Biochemist: Our target is a Spy/CpxP family protein refolding chaperone from Psychromonas. Its site is mostly helical, with hydrophobic patches bordered by lysines and arginines.

The target sequence is: MNSLLKKVLLASVIIPLTFSTAYAKSGGKGGHHGMPFKGMLKQVDLTPEQQADIKIIMQNYRSDKKMQSNNRGTFHERQMAIMKASDFDEAQAGALIDDKNALRKEAQLKRMQMTFDIYHSLTPEQQGKMDLLFEQHQQKMQEKIDKRAQQKNK

The starting design, a 68-residue minibinder, is: SEEERGAEFLEDMINEVEDIYMDKGLTNDQIEEIIREKAKEQGFSDETTELVVYSVQFFMVFFYGVSN

Structure prediction before any mutation:
Amino acid sequence: MNSLLKKVLLASVIIPLTFSTAYAKSGGKGGHHGMPFKGMLKQVDLTPEQQADIKIIMQNYRSDKKMQSNNRGTFHERQMAIMKASDFDEAQAGALIDDKNALRKEAQLKRMQMTFDIYHSLTPEQQGKMDLLFEQHQQKMQEKIDKRAQQKNK
Amino acid sequence: SEEERGAEFLEDMINEVEDIYMDKGLTNDQIEEIIREKAKEQGFSDETTELVVYSVQFFMVFFYGVSN
């Protein structure tokens, strides 16, 4: 139960559950670093052209994130206004909840789209390396959770 | 349910951490501190808190290269 919950939460953030399956055969070559690439994704042996393409994908994602942040800007004020009103306005509270949920969904979909676009810019060999990085993350997270459960008293 | 609340919390923390990072940067230790404080305020279990901390840190390391 807890292990399945951990996998579902992890997959919903980093690796959508739909990422798990398809490998196409392909030869890939490691390339020289054309520019600094910060993140674990550099371990996938990206070519300079792939690095440039992925940089654009991530820049588009970050631009969308900035728009999403602006759209969230009124939620706190709306929540405070509902709390301070003389009567509880269920319709206004429901609308705020729906708006928050819609933006969460949009943010998650944009992350899934970014991850999808990056994954499909890779060769099958590079996709295998990315899959391994995600598997290692899941293993490390499980180890940390098991260690803390042991320390907390069994 | 705690699972549904936890998933919403995870999304909220990714969005908040990303916003702060894009503005002024963050270390892994700072990311952890932010999440633990928010999780305590909202009454999440230690297990859910650890899940969220590690998942957000991994996302930030993987795509942004965050370090201490």

Structural biologist: The binder meets that site mainly through its first and third helices. Every structure and outcome here is computed, by comparing predicted interfaces, and nothing is measured.

Biochemist: What does E11A+D12N+E47F+F58R do?

Structural biologist: The model finds it far less likely to bind than the start, and cannot place it reliably. The swaps remove the acids that pair with target Arg111 and Arg104, and put a charge where binder Phe58 meets target Met40 and Phe134. Either could hurt.

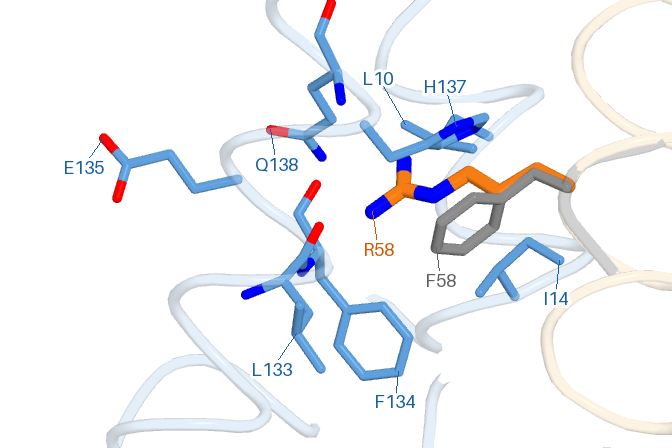
F58R is overlaid on the earlier pose, with the old side chain gray, the new one orange, and target residues including Phe134 and His137 blue. Dashes in these pictures mark polar contacts in a single prediction; the text counts only contacts that most of the models share.

Biochemist: And D12E+Y54T+F58I+F62L, again from the start?

Structural biologist: Predicted binding becomes much less likely, with no dependable pose. Three binder rings give way to smaller side chains, which may underfill the surface around target Met40, Phe134 and Met141.

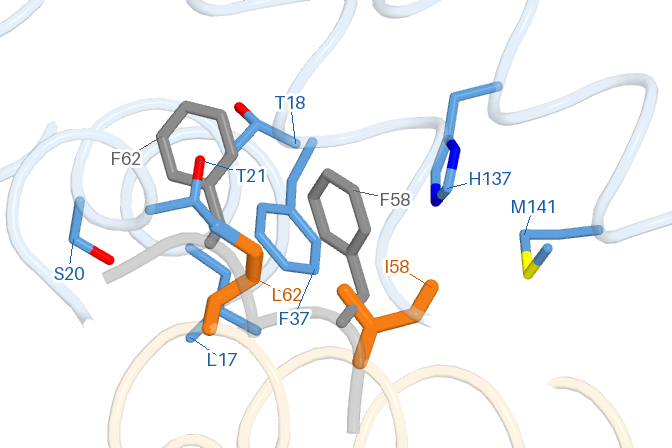
F62L and F58I are shown with target Leu17, Phe37 and His137.

Biochemist: How about I14L+N15D+L51F?

Structural biologist: It is less likely to bind, by the model. Binder Leu14 still touches target Arg111, Asp15 turns hydrogen bonds to target Lys65 and Arg111 into salt bridges, and Phe51 trades target Leu9 for Leu17. Contacts with target Asn2 and Ile14 disappear elsewhere, but nothing clearly explains the decline.

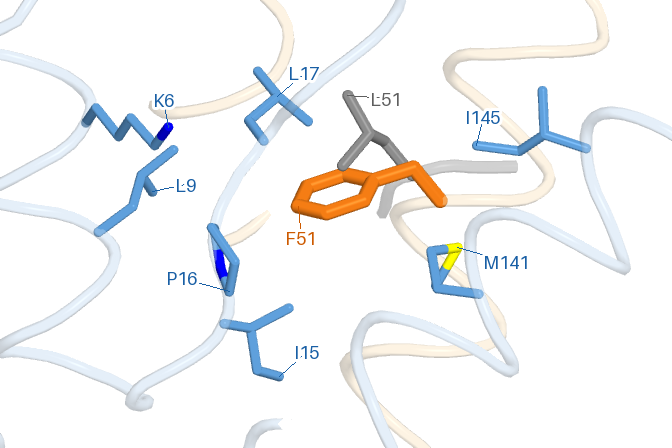
L51F appears with target Leu9, Leu17 and Met141.

Biochemist: What comes of A7I+E18Q+D19S+Y64G?

Structural biologist: Its modelled chance of binding falls sharply, and its placement is uncertain. Binder Glu18 and Asp19 lose the charges that pair with target Lys65 and Arg72, while glycine cannot replace the ring lying against target Arg62.

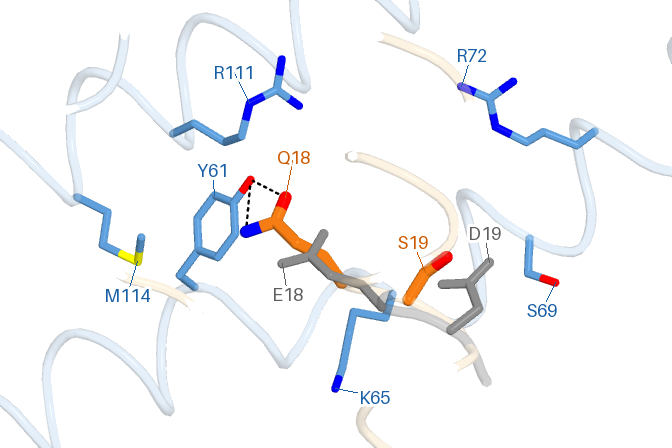
E18Q and D19S are drawn with target Tyr61, Lys65 and Arg72.

Biochemist: And E3D+E11R+F58I+F63M?

Structural biologist: Far less likely to bind, says the model, which settles on no pose. Binder Arg11 would face target Arg111, plausibly turning attraction into repulsion, and two rings that cover hydrophobic patches are gone.

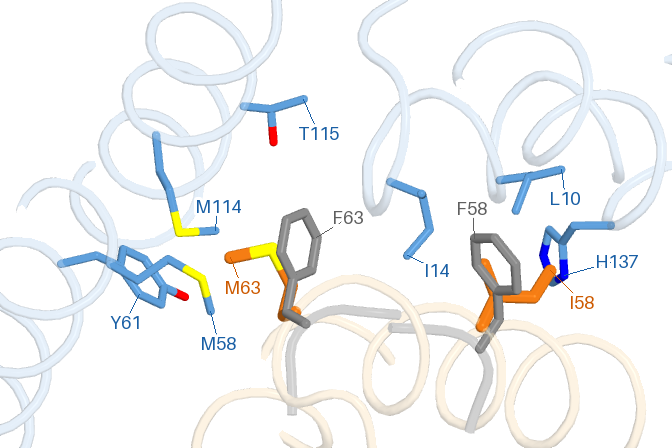
F58I and F63M are overlaid on the earlier pose beside target Met58, Met114 and His137.

Biochemist: What about E11L+I14L+E50N+F63L?

Structural biologist: This too is much less likely to bind in the prediction, with no reliable arrangement. The acidic partners of target Arg111 and Arg148 vanish, and leucine may fit target Met58, Met114 and Ile118 less fully than binder Phe63 does.

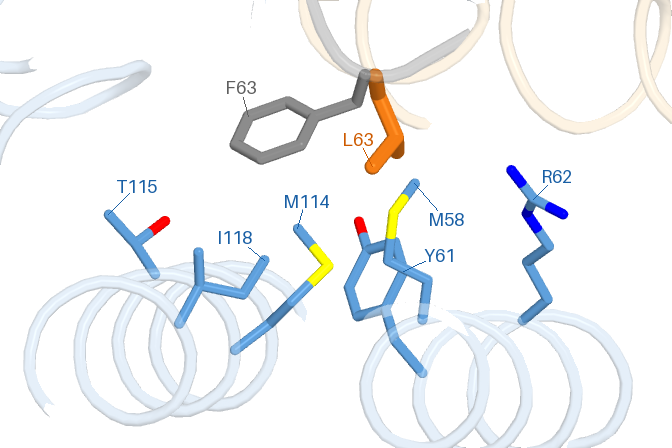
F63L is overlaid on the earlier pose among target Met58, Met114 and Ile118.

Biochemist: How does M22F+D46E+E50L fare?

Structural biologist: The model makes it more likely to bind than the start, so it becomes the best design so far. Binder Phe22 extends its packing from target Arg62 to Lys65. Salt bridges from binder positions 46 and 50 give way to packing on target Ala149, Ile145 and Arg148, while binder Glu32 takes over pairing with that arginine. Added hydrophobic contact may help, though no swap is isolated.

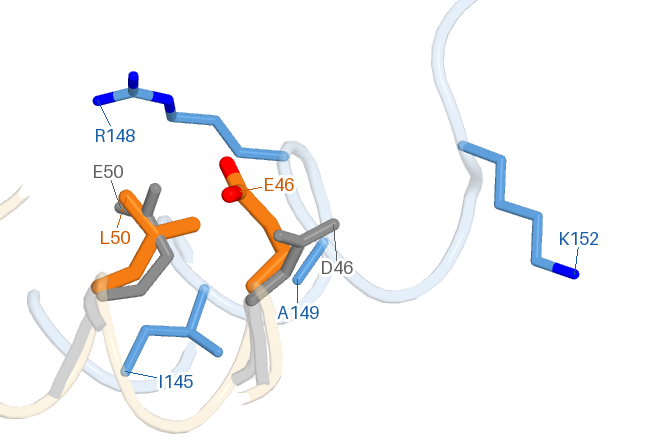
E50L and D46E are shown with target Ile145, Arg148, Ala149 and Lys152.

Biochemist: Carrying those swaps forward, what does D19E+L51Y+Y64L do?

Structural biologist: It leaves the design less likely to bind, by the model. Binder Glu19 preserves the old contacts, but Tyr51 reaches less of the target's N-terminal segment and Leu64 lets go of target Met58. The binder shifts, losing some packing on target Met40 and Leu41.

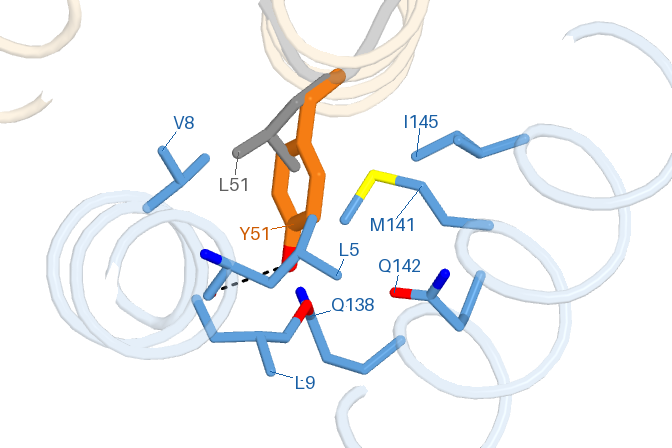
L51Y appears with target Leu9, Met141 and Ile145.

Biochemist: And E3K+L50F+F58V+F62M?

Structural biologist: Binding is predicted to be far less likely. In a shifted pose, binder Val58 and Met62 both leave target Phe134, and Phe50 loses target Ile145. Binder Lys3 moves to target Leu4 and Val8. The original rings may be what seats the third helix.

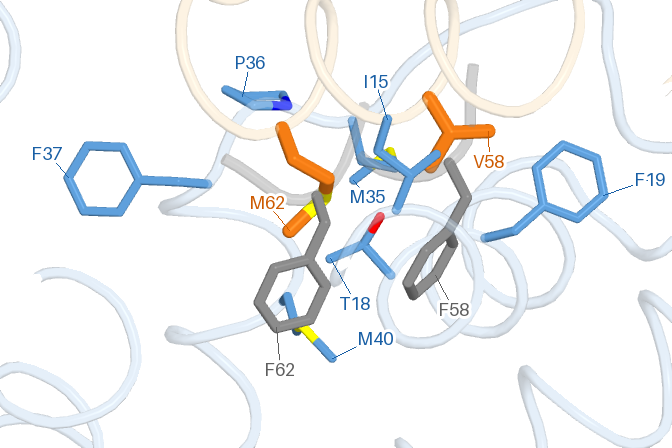
F62M and F58V are drawn with target Ile15, Phe37 and Met40.

Biochemist: What happens with E8M+E18K+E47L+F58Y?

Structural biologist: The computed likelihood of binding drops steeply, and no pose is trustworthy. Binder Lys18 would confront target Lys65, while Tyr58 brings a hydroxyl into a largely hydrophobic patch. Both are plausible costs.

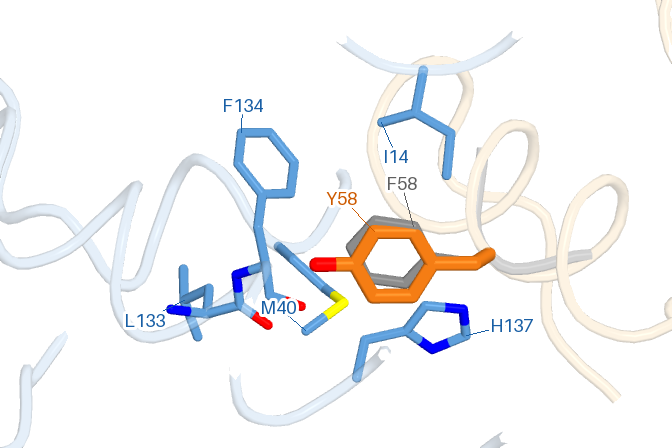
F58Y is overlaid on the earlier pose near target Met40, Phe134 and His137.

Biochemist: And with E18R+D19P+E32Y?

Structural biologist: Again far less likely to bind, and the model cannot dock it convincingly. The acids facing target Lys65, Arg72 and Arg148 are removed, and proline, lacking a backbone amide hydrogen, may disrupt the binder's first helix.

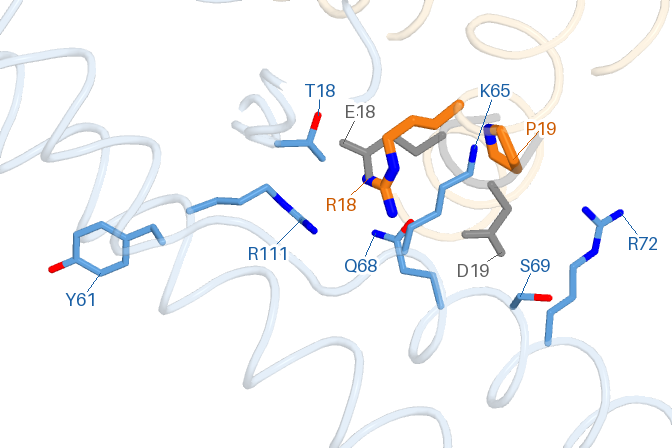
E18R and D19P appear with target Lys65, Ser69 and Arg72.

Biochemist: What about E18D+D19N+F22E?

Structural biologist: The model judges it much less likely to bind. Binder Asp18 and Glu22 both form salt bridges to target Arg62, but the pose moves, the shorter Asp18 loses target Tyr61, and binder Asn19 loses target Arg72. The placement of charge seems to matter more than its amount.

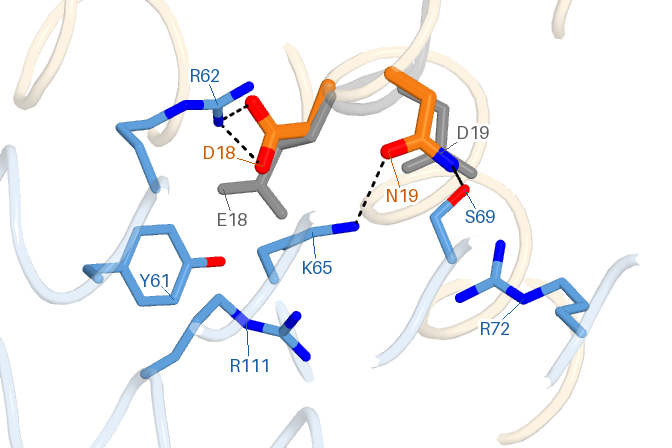
E18D and D19N are shown with target Tyr61, Arg62, Lys65 and Arg72.

Biochemist: How does E46Y+Y54N+F58Q do?

Structural biologist: Its predicted chance of binding is far lower. Binder Asn54 abandons target Met141, Lys144 and Ile145 for His32, Gln58 only grazes the target, and Tyr46 finds no lasting partner. Smaller polar groups probably cannot supply the broad packing of the lost rings.

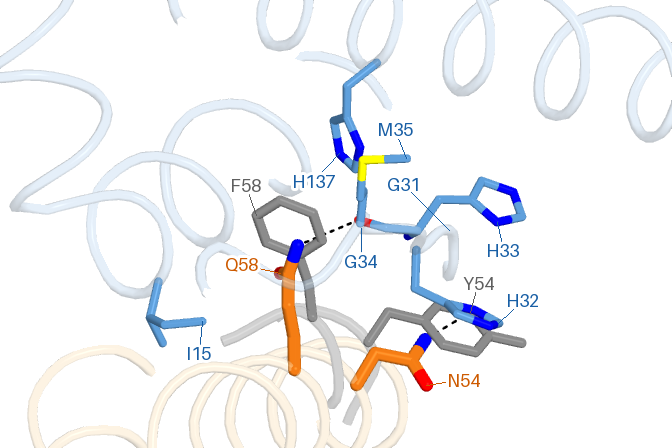
F58Q and Y54N are drawn with target His32, Met35 and His137.

Biochemist: And D12Y+I14Y+F58R?

Structural biologist: It comes out far less likely to bind, with no clear modelled pose. Binder Tyr12 cannot form the salt bridge to target Arg104, Tyr14 may crowd target Arg111, and Arg58 would bury a charge beside target Phe134.

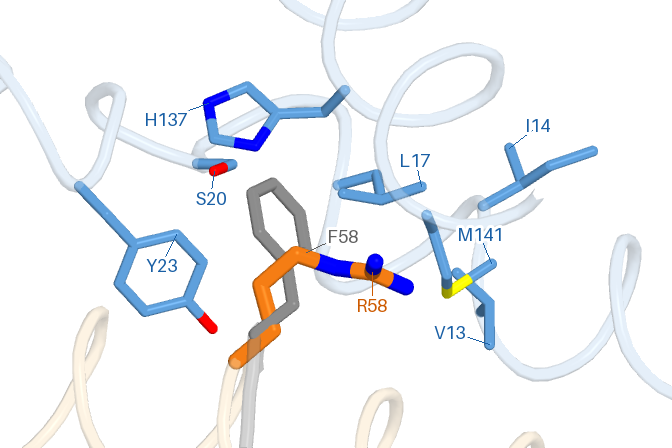
F58R appears with target Ile14, Leu17 and His137.

Biochemist: What does A7M+D19Y+L51K give?

Structural biologist: A design less likely to bind, by the model. The pose shifts and binder Met7 gains packing on target Leu4, Leu5 and Val8. However, binder Tyr19 gives up the salt bridge to target Arg72, and Lys51 keeps only target Ile145 from a broad, mostly hydrophobic patch.

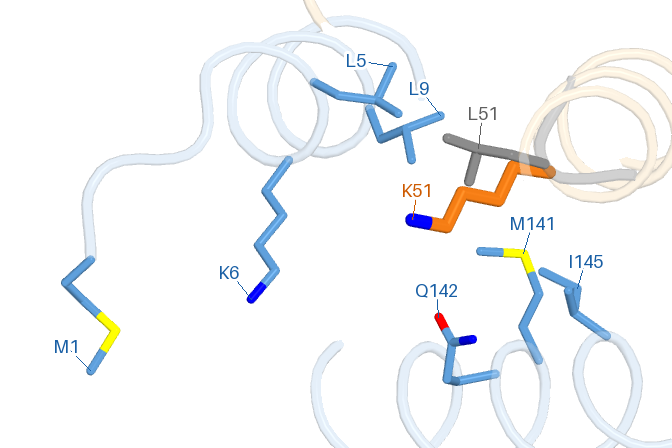
L51K is shown with target Leu9, Met141 and Ile145.

Biochemist: And E8Q+N15D+L51F+S55D?

Structural biologist: The model finds it more likely to bind than the best design so far, so these swaps stay. Binder Asp55 hydrogen-bonds to target His137, which serine scarcely reaches. Binder Gln8 still touches target Arg104, Asp15 pairs with target Arg111, and Phe51 rests on target Met141 and Ile145. N15D and L51F also occur in an earlier losing design, so the difference may lie in S55D, E8Q, the absence of I14L or the inherited swaps.

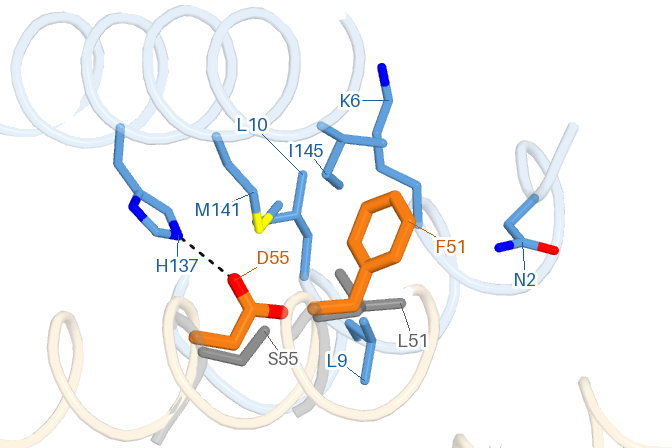
L51F and S55D are drawn with target His137, Met141 and Ile145.

Biochemist: Which design is best overall?

Structural biologist: That one, combining M22F+D46E+E50L with E8Q+N15D+L51F+S55D. Its predicted interface is confident, and the model rates it more likely to bind than the start.

Its sequence is: SEEERGAQFLEDMIDEVEDIYFDKGLTNDQIEEIIREKAKEQGFSEETTLFVVYDVQFFMVFFYGVSN

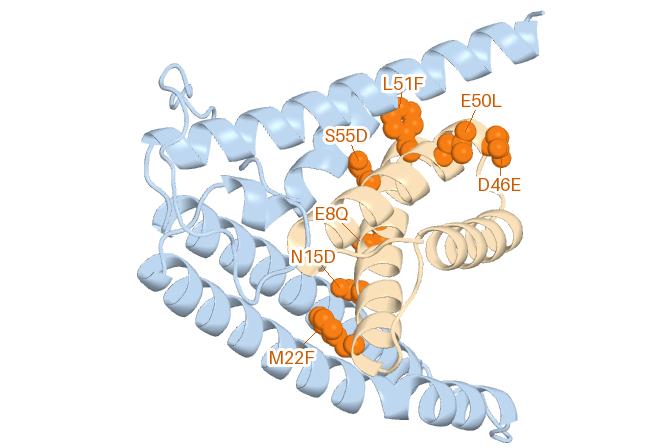
The final complex shows the target in pale blue and the binder in pale orange, with side chains that differ from the start as orange spheres.

Biochemist: So what does this target want from a binder?

Structural biologist: The predictions favor an aromatic third helix beside an acidic first helix, though with swaps always grouped, each position's role is inferred. Binder Phe58 and Phe62 cover target Met40 and Phe134, Phe63 meets target Met58 and Met114, and Tyr54 lies along target Met141. Binder acids at 11, 12, 18 and 19 complement target Arg104, Arg111, Lys65 and Arg72. Around these, the favored binders carry Phe22, Leu50 and leucine or phenylalanine at 51, and the best adds Asp15 and Asp55.

The predictions argue against shrinking the core rings or making them polar, neutralizing or reversing the acids at 11, 12, 18 and 19, shortening Glu18, and placing lysine or tyrosine at 51.